A glutamine on one of the target's helices lies at the heart of this site, where the heavy-chain loops of an antibody Fv converge. The target is a winged helix-turn-helix transcriptional regulator from Thiothrix, possibly a single domain of it. All structures and binding effects here are computed, not measured.

Target sequence: MHHDQNYDLTMDEASLQEKDIEAACRSLKAIAHPLRLKILCVLGKHEMSVQEIVDYVGTSQSNVSQHLTIMREKGLLHSRKDSNRVFYRISENRASLLHACSSFR

Starting Fv, numbered sequentially along each chain: VH: QVQLQESGPGLVKPSETLSLTCTVSGSSISQNGFHWVRQPPGKGLEGLGVIIFDGSTYYNSALMSRVTISKDNSKSQVSLKMSSLTAADTAVYYCAREDVDIDETVWGQGTTVTVSS VL: DIQMTQSPSSLSASLGDRVTISCSASQGISFGLNWYQQKPDGTVKLLIYYASNLQSGVPSRFSGSGSGTDYTLTISSLQPEDIATYYCQQLRSDPLTFGGGTKLEIK

Predicted starting complex, target first:
Amino acid sequence: MHHDQNYDLTMDEASLQEKDIEAACRSLKAIAHPLRLKILCVLGKHEMSVQEIVDYVGTSQSNVSQHLTIMREKGLLHSRKDSNRVFYRISENRASLLHACSSFR
Amino acid sequence: QVQLQESGPGLVKPSETLSLTCTVSGSSISQNGFHWVRQPPGKGLEGLGVIIFDGSTYYNSALMSRVTISKDNSKSQVSLKMSSLTAADTAVYYCAREDVDIDETVWGQGTTVTVSS
Amino acid sequence: DIQMTQSPSSLSASLGDRVTISCSASQGISFGLNWYQQKPDGTVKLLIYYASNLQSGVPSRFSGSGSGTDYTLTISSLQPEDIATYYCQQLRSDPLTFGGGTKLEIK
């Protein structure tokens, strides 16, 4: 048995669509910078330390760290601390953004 | 519209600690990095360090034992402390705000510090 | 630390001249380089970010180029208000170091 749903603009559905649009906008803003897009593509599906990201991206650790913080606060990345190192990975619900990286190869 | 103003003592004695404040107007500072840069008379610019969003600092290696940079987001202020002053620390001191999101850097006017007996 | 070498250390040029200032890094910096202008009154502003991007409000006669270790600031037609000292800064590795400066004068 499947549930057939017609998409119309009710007040409750318009409210949910607005929340979805705002979340998508935050994700797009999080990658709307050349360096942040480069970070996204360097990370791919991997988890990397800040130093590893710096080595691949080719800018300072202070600059990379600022962009990583922006991306994490906008929900694009997750971080974890292991000893005195910080590691980043792309949030699972944002993995589709990696499709843009294939277009640049 | 964003303005930075450095303030602090103009004259300081050797061996004392320099304390400077950079006051930022026209914007919140919570999402910005801040640099302290100095220029001795007749010489070039020398970076002292940077503080970023989370309070992490990256100091000039030659000065890191004497320099502390801090940020108070609620007061829109960035501070520099430098200990064990000598005459070689006489310089104009600048703060600069970096917004990495829009690739903008705004400098303060600078404040002159003279280290002399 | 990455050392930045600027040349020349000083330069005199005539109004309307094309002026070129060079900056060399002790290792590759992958376009991580800013150019700053310091006016005689001490005022500093950003001209070029990430080697070639013109900051908002900066005249189009300024341009930046280069790659790897070698970068250039160019003023296509020198104007009186361009009397200043110009500094490069590498952004590749902390601490973010400056070149020694190039003092530009009108002859």

## Step 1: light-chain Asp94Ile

Light-chain Asp94, in CDR-L3, hydrogen-bonds to the backbone of target Gln61 and Ser62 and to the Ser62 side chain. Replacing it with isoleucine is predicted to destabilize the complex, so the starting design remains the baseline. No reliable pose emerges, but the likely cost is that a hydrocarbon side chain cannot make these bonds.

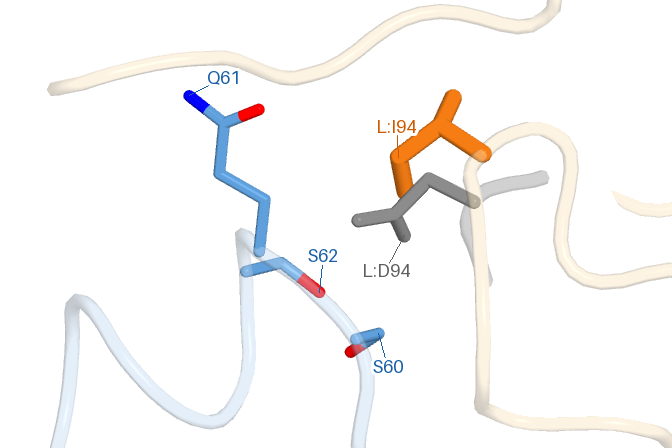
Light-chain Asp94Ile beside target Ser60, Gln61 and Ser62, with the old side chain gray, the new one orange and target residues blue. Dashes in these pictures mark polar contacts in a single prediction; only those that persist from model to model count as bonds in the text.

## Step 2: light-chain Asp94Lys

The same aspartate, bonded to target Gln61 and Ser62, becomes lysine. This variant is far inferior by the score and is dropped. Its placement is uncertain. Backbone NH groups near the start of a helix generally favor a short, negative acceptor, and lysine is a long, positive donor.

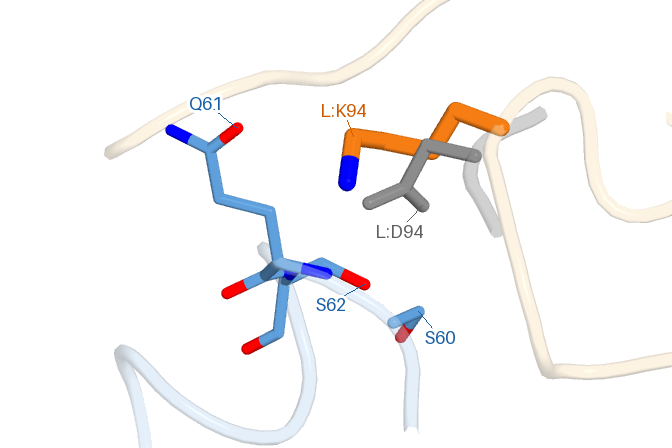
Light-chain Asp94Lys, laid onto the earlier design's pose, with target Ser60, Gln61 and Ser62.

## Step 3: heavy-chain Phe53Met, light-chain Leu91Phe

Heavy-chain Phe53, in CDR-H2, rests against target Gln66, Thr69 and Ile70. Light-chain Leu91, in CDR-L3, bonds through its backbone to target Thr59 and Ser60. Together the changes are predicted to stabilize the complex, and both enter the baseline.

Met53 touches Gln66 and Ile70, while Phe91 keeps the backbone bonds. Heavy-chain Ile52 gains contact with target Ser65, and heavy-chain Glu98 a hydrogen bond to Gln66. Flexible methionine may let the loops settle against the helix, but neither change can be credited alone.

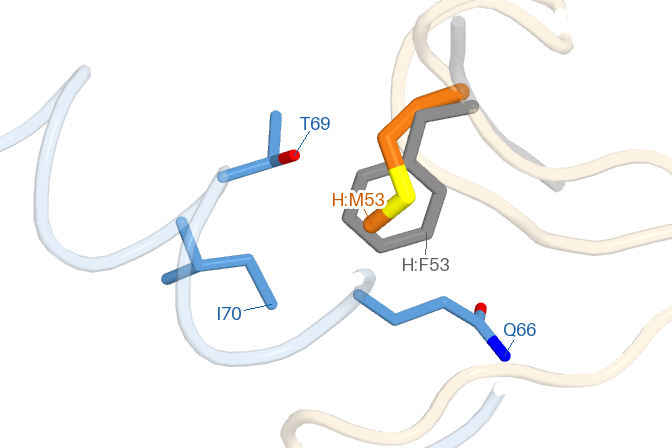
Heavy-chain Phe53Met with target Gln66, Thr69 and Ile70.

## Step 4: heavy-chain Val100Gly, light-chain Ser93Thr

Heavy-chain Val100, in CDR-H3, lies against target Gln66 and His67, and its backbone bonds to target His33. Light-chain Ser93 only grazes target Ser60. The pair is expected to hurt badly and is discarded. The model finds no dependable pose. Glycine plausibly removes packing and loosens the loop, although the threonine may share the blame.

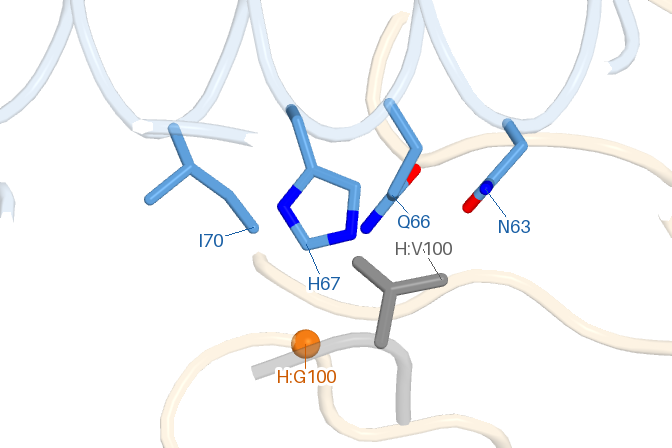
Heavy-chain Val100Gly with target Asn63, Gln66, His67 and Ile70.

## Step 5: heavy-chain Asp101Gln

Heavy-chain Asp101, in CDR-H3, forms a salt bridge with target Arg36. Glutamine is inferior by the score, so aspartate stays. The new side chain touches target Ile70, but the salt bridge disappears, as does the backbone bond from heavy-chain Val100 to target His33. The charge pair probably helps hold this loop in place.

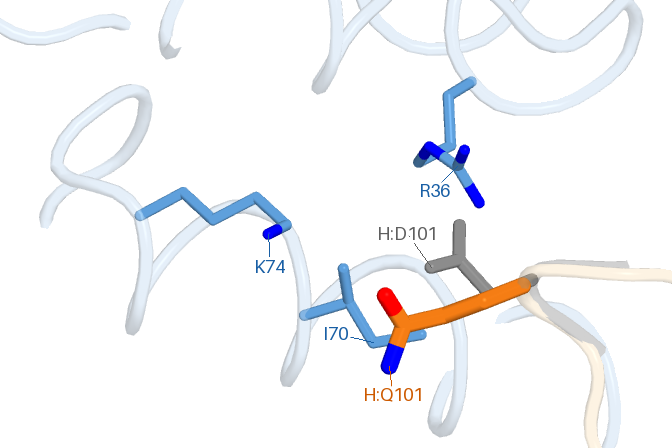
Heavy-chain Asp101Gln with target Arg36, Ile70 and Lys74.

## Step 6: light-chain Leu96His

Light-chain Leu96, in CDR-L3, makes only glancing contact with target Ser60. Histidine here is expected to help and joins the baseline. It hydrogen-bonds to target Ser60 and Ser62, and the backbone of light-chain Phe91 gains a further bond to Ser60. The polar ring seems to give these serines a partner that leucine cannot be.

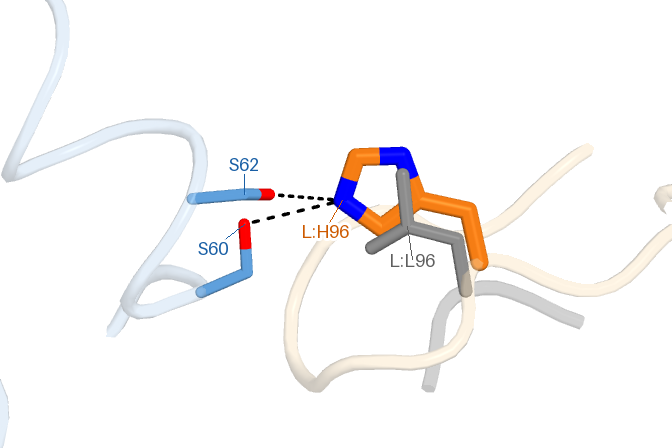
Light-chain Leu96His with target Ser60 and Ser62.

## Step 7: heavy-chain Val100Glu

Glutamate replaces the valine nestled against target Gln66 and His67. The change is predicted to destabilize the complex severely, and the baseline keeps valine.

Glu100 retains that packing and hydrogen-bonds to Gln66, but loses the backbone bond to target His33. Gln66 trades its bond with the heavy-chain Gly33 backbone for bonds with the backbones of heavy-chain Gln31 and Met53, and light-chain Tyr50 loses its bond to target Asn63. Burying a charge where a compact nonpolar group fits probably costs more than the new bonds return.

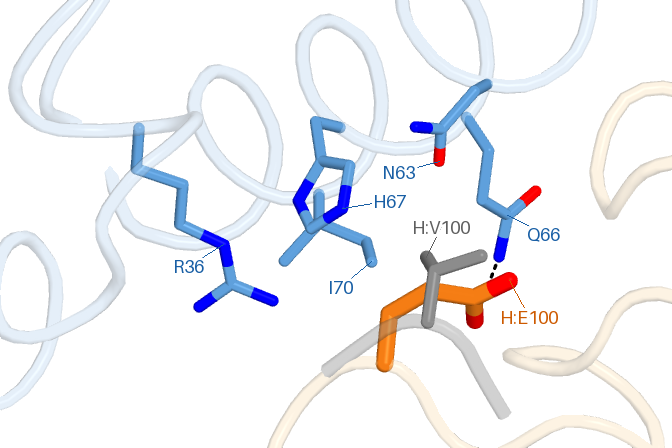
Heavy-chain Val100Glu with target Arg36, Asn63, Gln66, His67 and Ile70.

## Step 8: light-chain Gly32Asn

Light-chain Gly32, in CDR-L1, has no consistent contact with the target. The asparagine variant is superior by the score and becomes the baseline. Asn32 hydrogen-bonds to the backbone of target Gly58, and both bonds to and leans on target Thr59. Its short amide apparently fills unused space beside this loop.

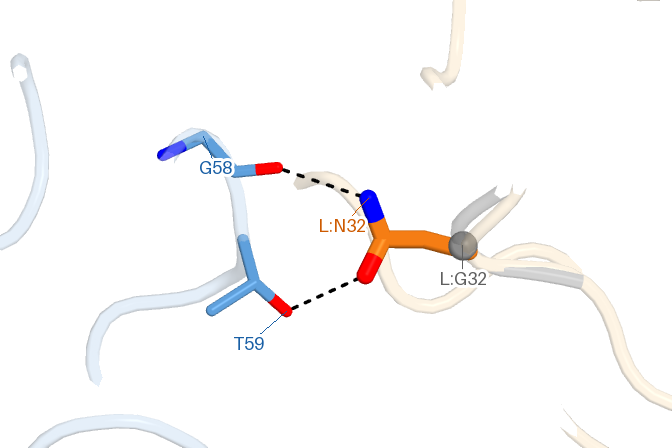
Light-chain Gly32Asn with target Gly58 and Thr59.

## Step 9: light-chain Arg92Lys

In the baseline, light-chain Arg92 of CDR-L3 lies against target Gly58, bonds to its backbone, and pairs backbone to backbone with target Ser60. Lysine is about level by the score and is not adopted. Only the Gly58 hydrogen bond goes, suggesting that it contributes little.

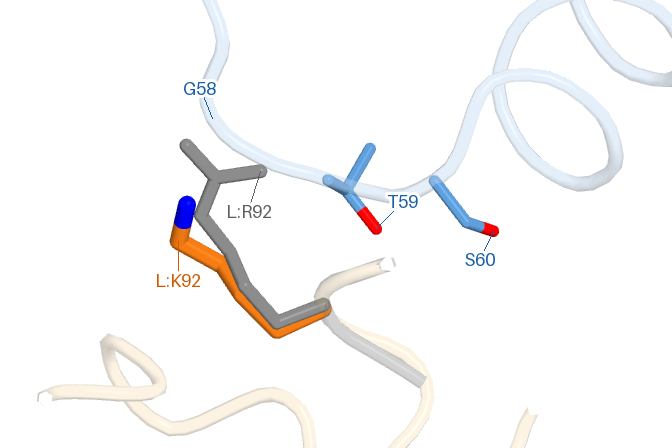
Light-chain Arg92Lys with target Gly58, Thr59 and Ser60.

## Step 10: heavy-chain Asn32Gln

Heavy-chain Asn32, in CDR-H1, just brushes target Gln66. Lengthening it to glutamine is expected neither to help nor to hurt, so asparagine stays. The contact remains marginal, presumably because the extra reach finds no partner.

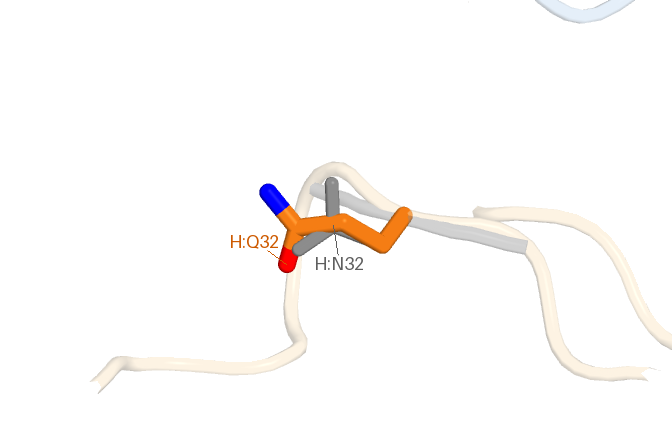
Heavy-chain Asn32Gln, with no target residue close enough to draw.

## Step 11: heavy-chain Gly33Tyr, light-chain Asp94Asn

Heavy-chain Gly33, in CDR-H1, bonds through its backbone to target Gln66, while light-chain Asp94 bonds to target Gln61 and Ser62. The combination is predicted to destabilize the complex and is set aside.

Asn94 preserves the aspartate's hydrogen bonds. Tyr33 bonds to Ser62 and presses against Ser62 and Gln66, but gives up the backbone bond. Gln66 turns to the backbones of heavy-chain Gln31 and Met53, and heavy-chain Asp101 loses a contact with target Ile70. Crowding by the ring, loss of the negative charge, or both could be responsible.

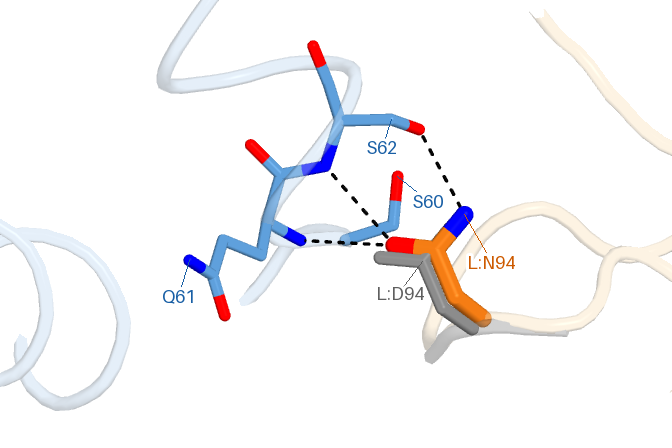
Light-chain Asp94Asn with target Ser60, Gln61 and Ser62.

## Step 12: light-chain Ser30Asn

Light-chain Ser30, in CDR-L1, scarcely reaches target Gly58. With asparagine, predicted stability is essentially unchanged, and the baseline stands. A hydrogen bond to the Gly58 backbone appears, but it may merely replace one with water.

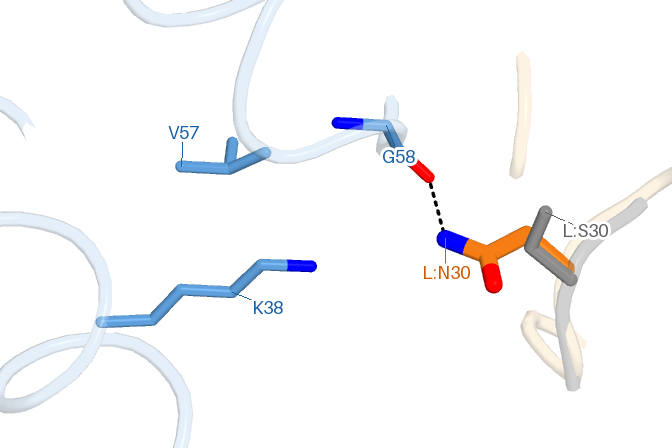
Light-chain Ser30Asn with target Lys38, Val57 and Gly58.

## Step 13: heavy-chain Tyr58Thr, light-chain Asp94Lys

Heavy-chain Tyr58, in CDR-H2, lies over target Gln61 and Ser62, the same residues to which light-chain Asp94 bonds. The variant is far inferior by the score, and neither change is kept. Its pose is too uncertain to read contacts from. Lysine alone carries a large penalty in step 2 and could explain this result, leaving the threonine's effect unknown.

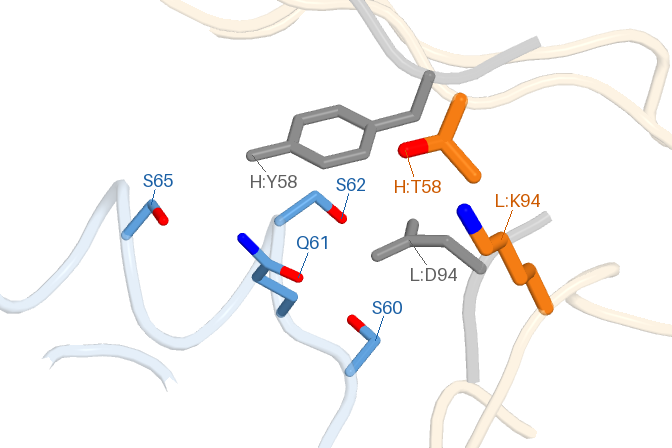
Heavy-chain Tyr58Thr and light-chain Asp94Lys with target Ser60, Gln61, Ser62 and Ser65.

## Step 14: light-chain Arg92His

Histidine replaces the arginine that meets target Gly58 and Ser60. The change is expected to make little difference, and arginine stays. His92 reproduces those contacts, although heavy-chain Asp101 slips away from target Ile70. As with lysine, backbone pairing and packing seem to matter more than the particular side chain.

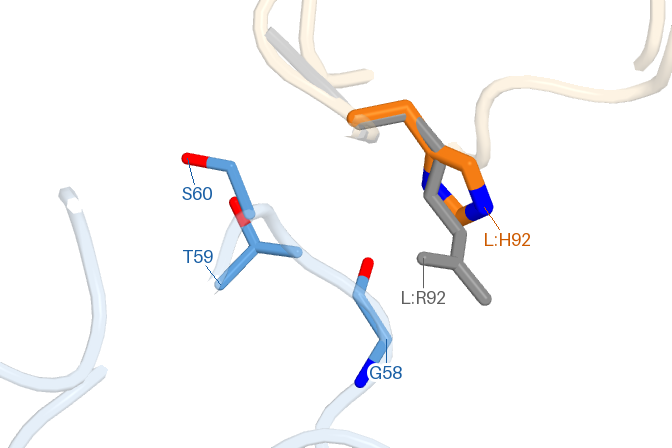
Light-chain Arg92His with target Gly58, Thr59 and Ser60.

## Step 15: heavy-chain Tyr58Phe

This change removes the hydroxyl from the ring covering target Gln61 and Ser62. By the score it roughly ties with the baseline, which keeps tyrosine. Phenylalanine makes the same contacts, so the hydroxyl appears dispensable.

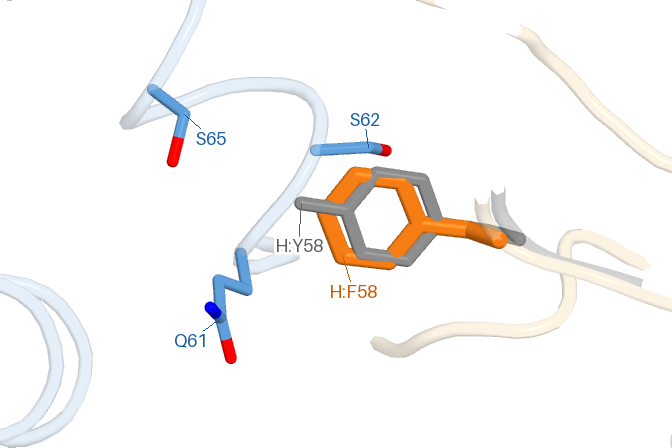
Heavy-chain Tyr58Phe with target Gln61, Ser62 and Ser65.

## The resulting design

The best design carries heavy-chain Phe53Met and light-chain Gly32Asn, Leu91Phe and Leu96His. It is far superior to the start by the score, and its interface is modelled with confidence.

Final sequence: VH: QVQLQESGPGLVKPSETLSLTCTVSGSSISQNGFHWVRQPPGKGLEGLGVIIMDGSTYYNSALMSRVTISKDNSKSQVSLKMSSLTAADTAVYYCAREDVDIDETVWGQGTTVTVSS VL: DIQMTQSPSSLSASLGDRVTISCSASQGISFNLNWYQQKPDGTVKLLIYYASNLQSGVPSRFSGSGSGTDYTLTISSLQPEDIATYYCQQFRSDPHTFGGGTKLEIK

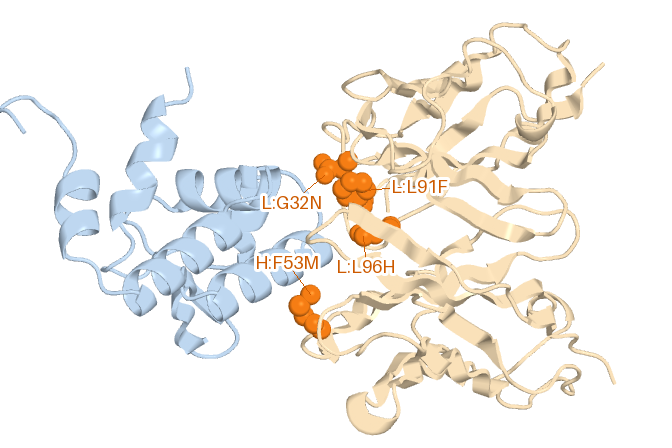
The whole final complex, with the target pale blue, the binder pale orange and side chains that differ from the start as orange spheres.

## What this target wants

Along target Gly58 to Ser62, the predictions favor compact hydrogen-bonding side chains: light-chain Asn32, Asp94 and His96. These are supported by backbone bonds from light-chain positions 91 and 92, the latter accepting arginine, lysine or histidine. Tyrosine and phenylalanine serve about equally at heavy-chain 58.

Around target Gln66, they favor nonpolar packing from heavy-chain Val100, Ile52 and Met53, though the methionine is only tested alongside light-chain Phe91. Heavy-chain Asp101 supplies the preferred negative charge opposite target Arg36. The bonds from heavy-chain Asp103 to target His33 and from light-chain Tyr50 to target Asn63 persist but are not probed directly.

The predictions argue against isoleucine or lysine at light-chain 94, glutamate at heavy-chain 100, and giving up the Arg36 salt bridge. Glycine at heavy-chain 100 and a bulky ring at heavy-chain 33 are also suspect, on the evidence of paired changes only. New hydrogen bonds are most promising where they leave the existing network intact.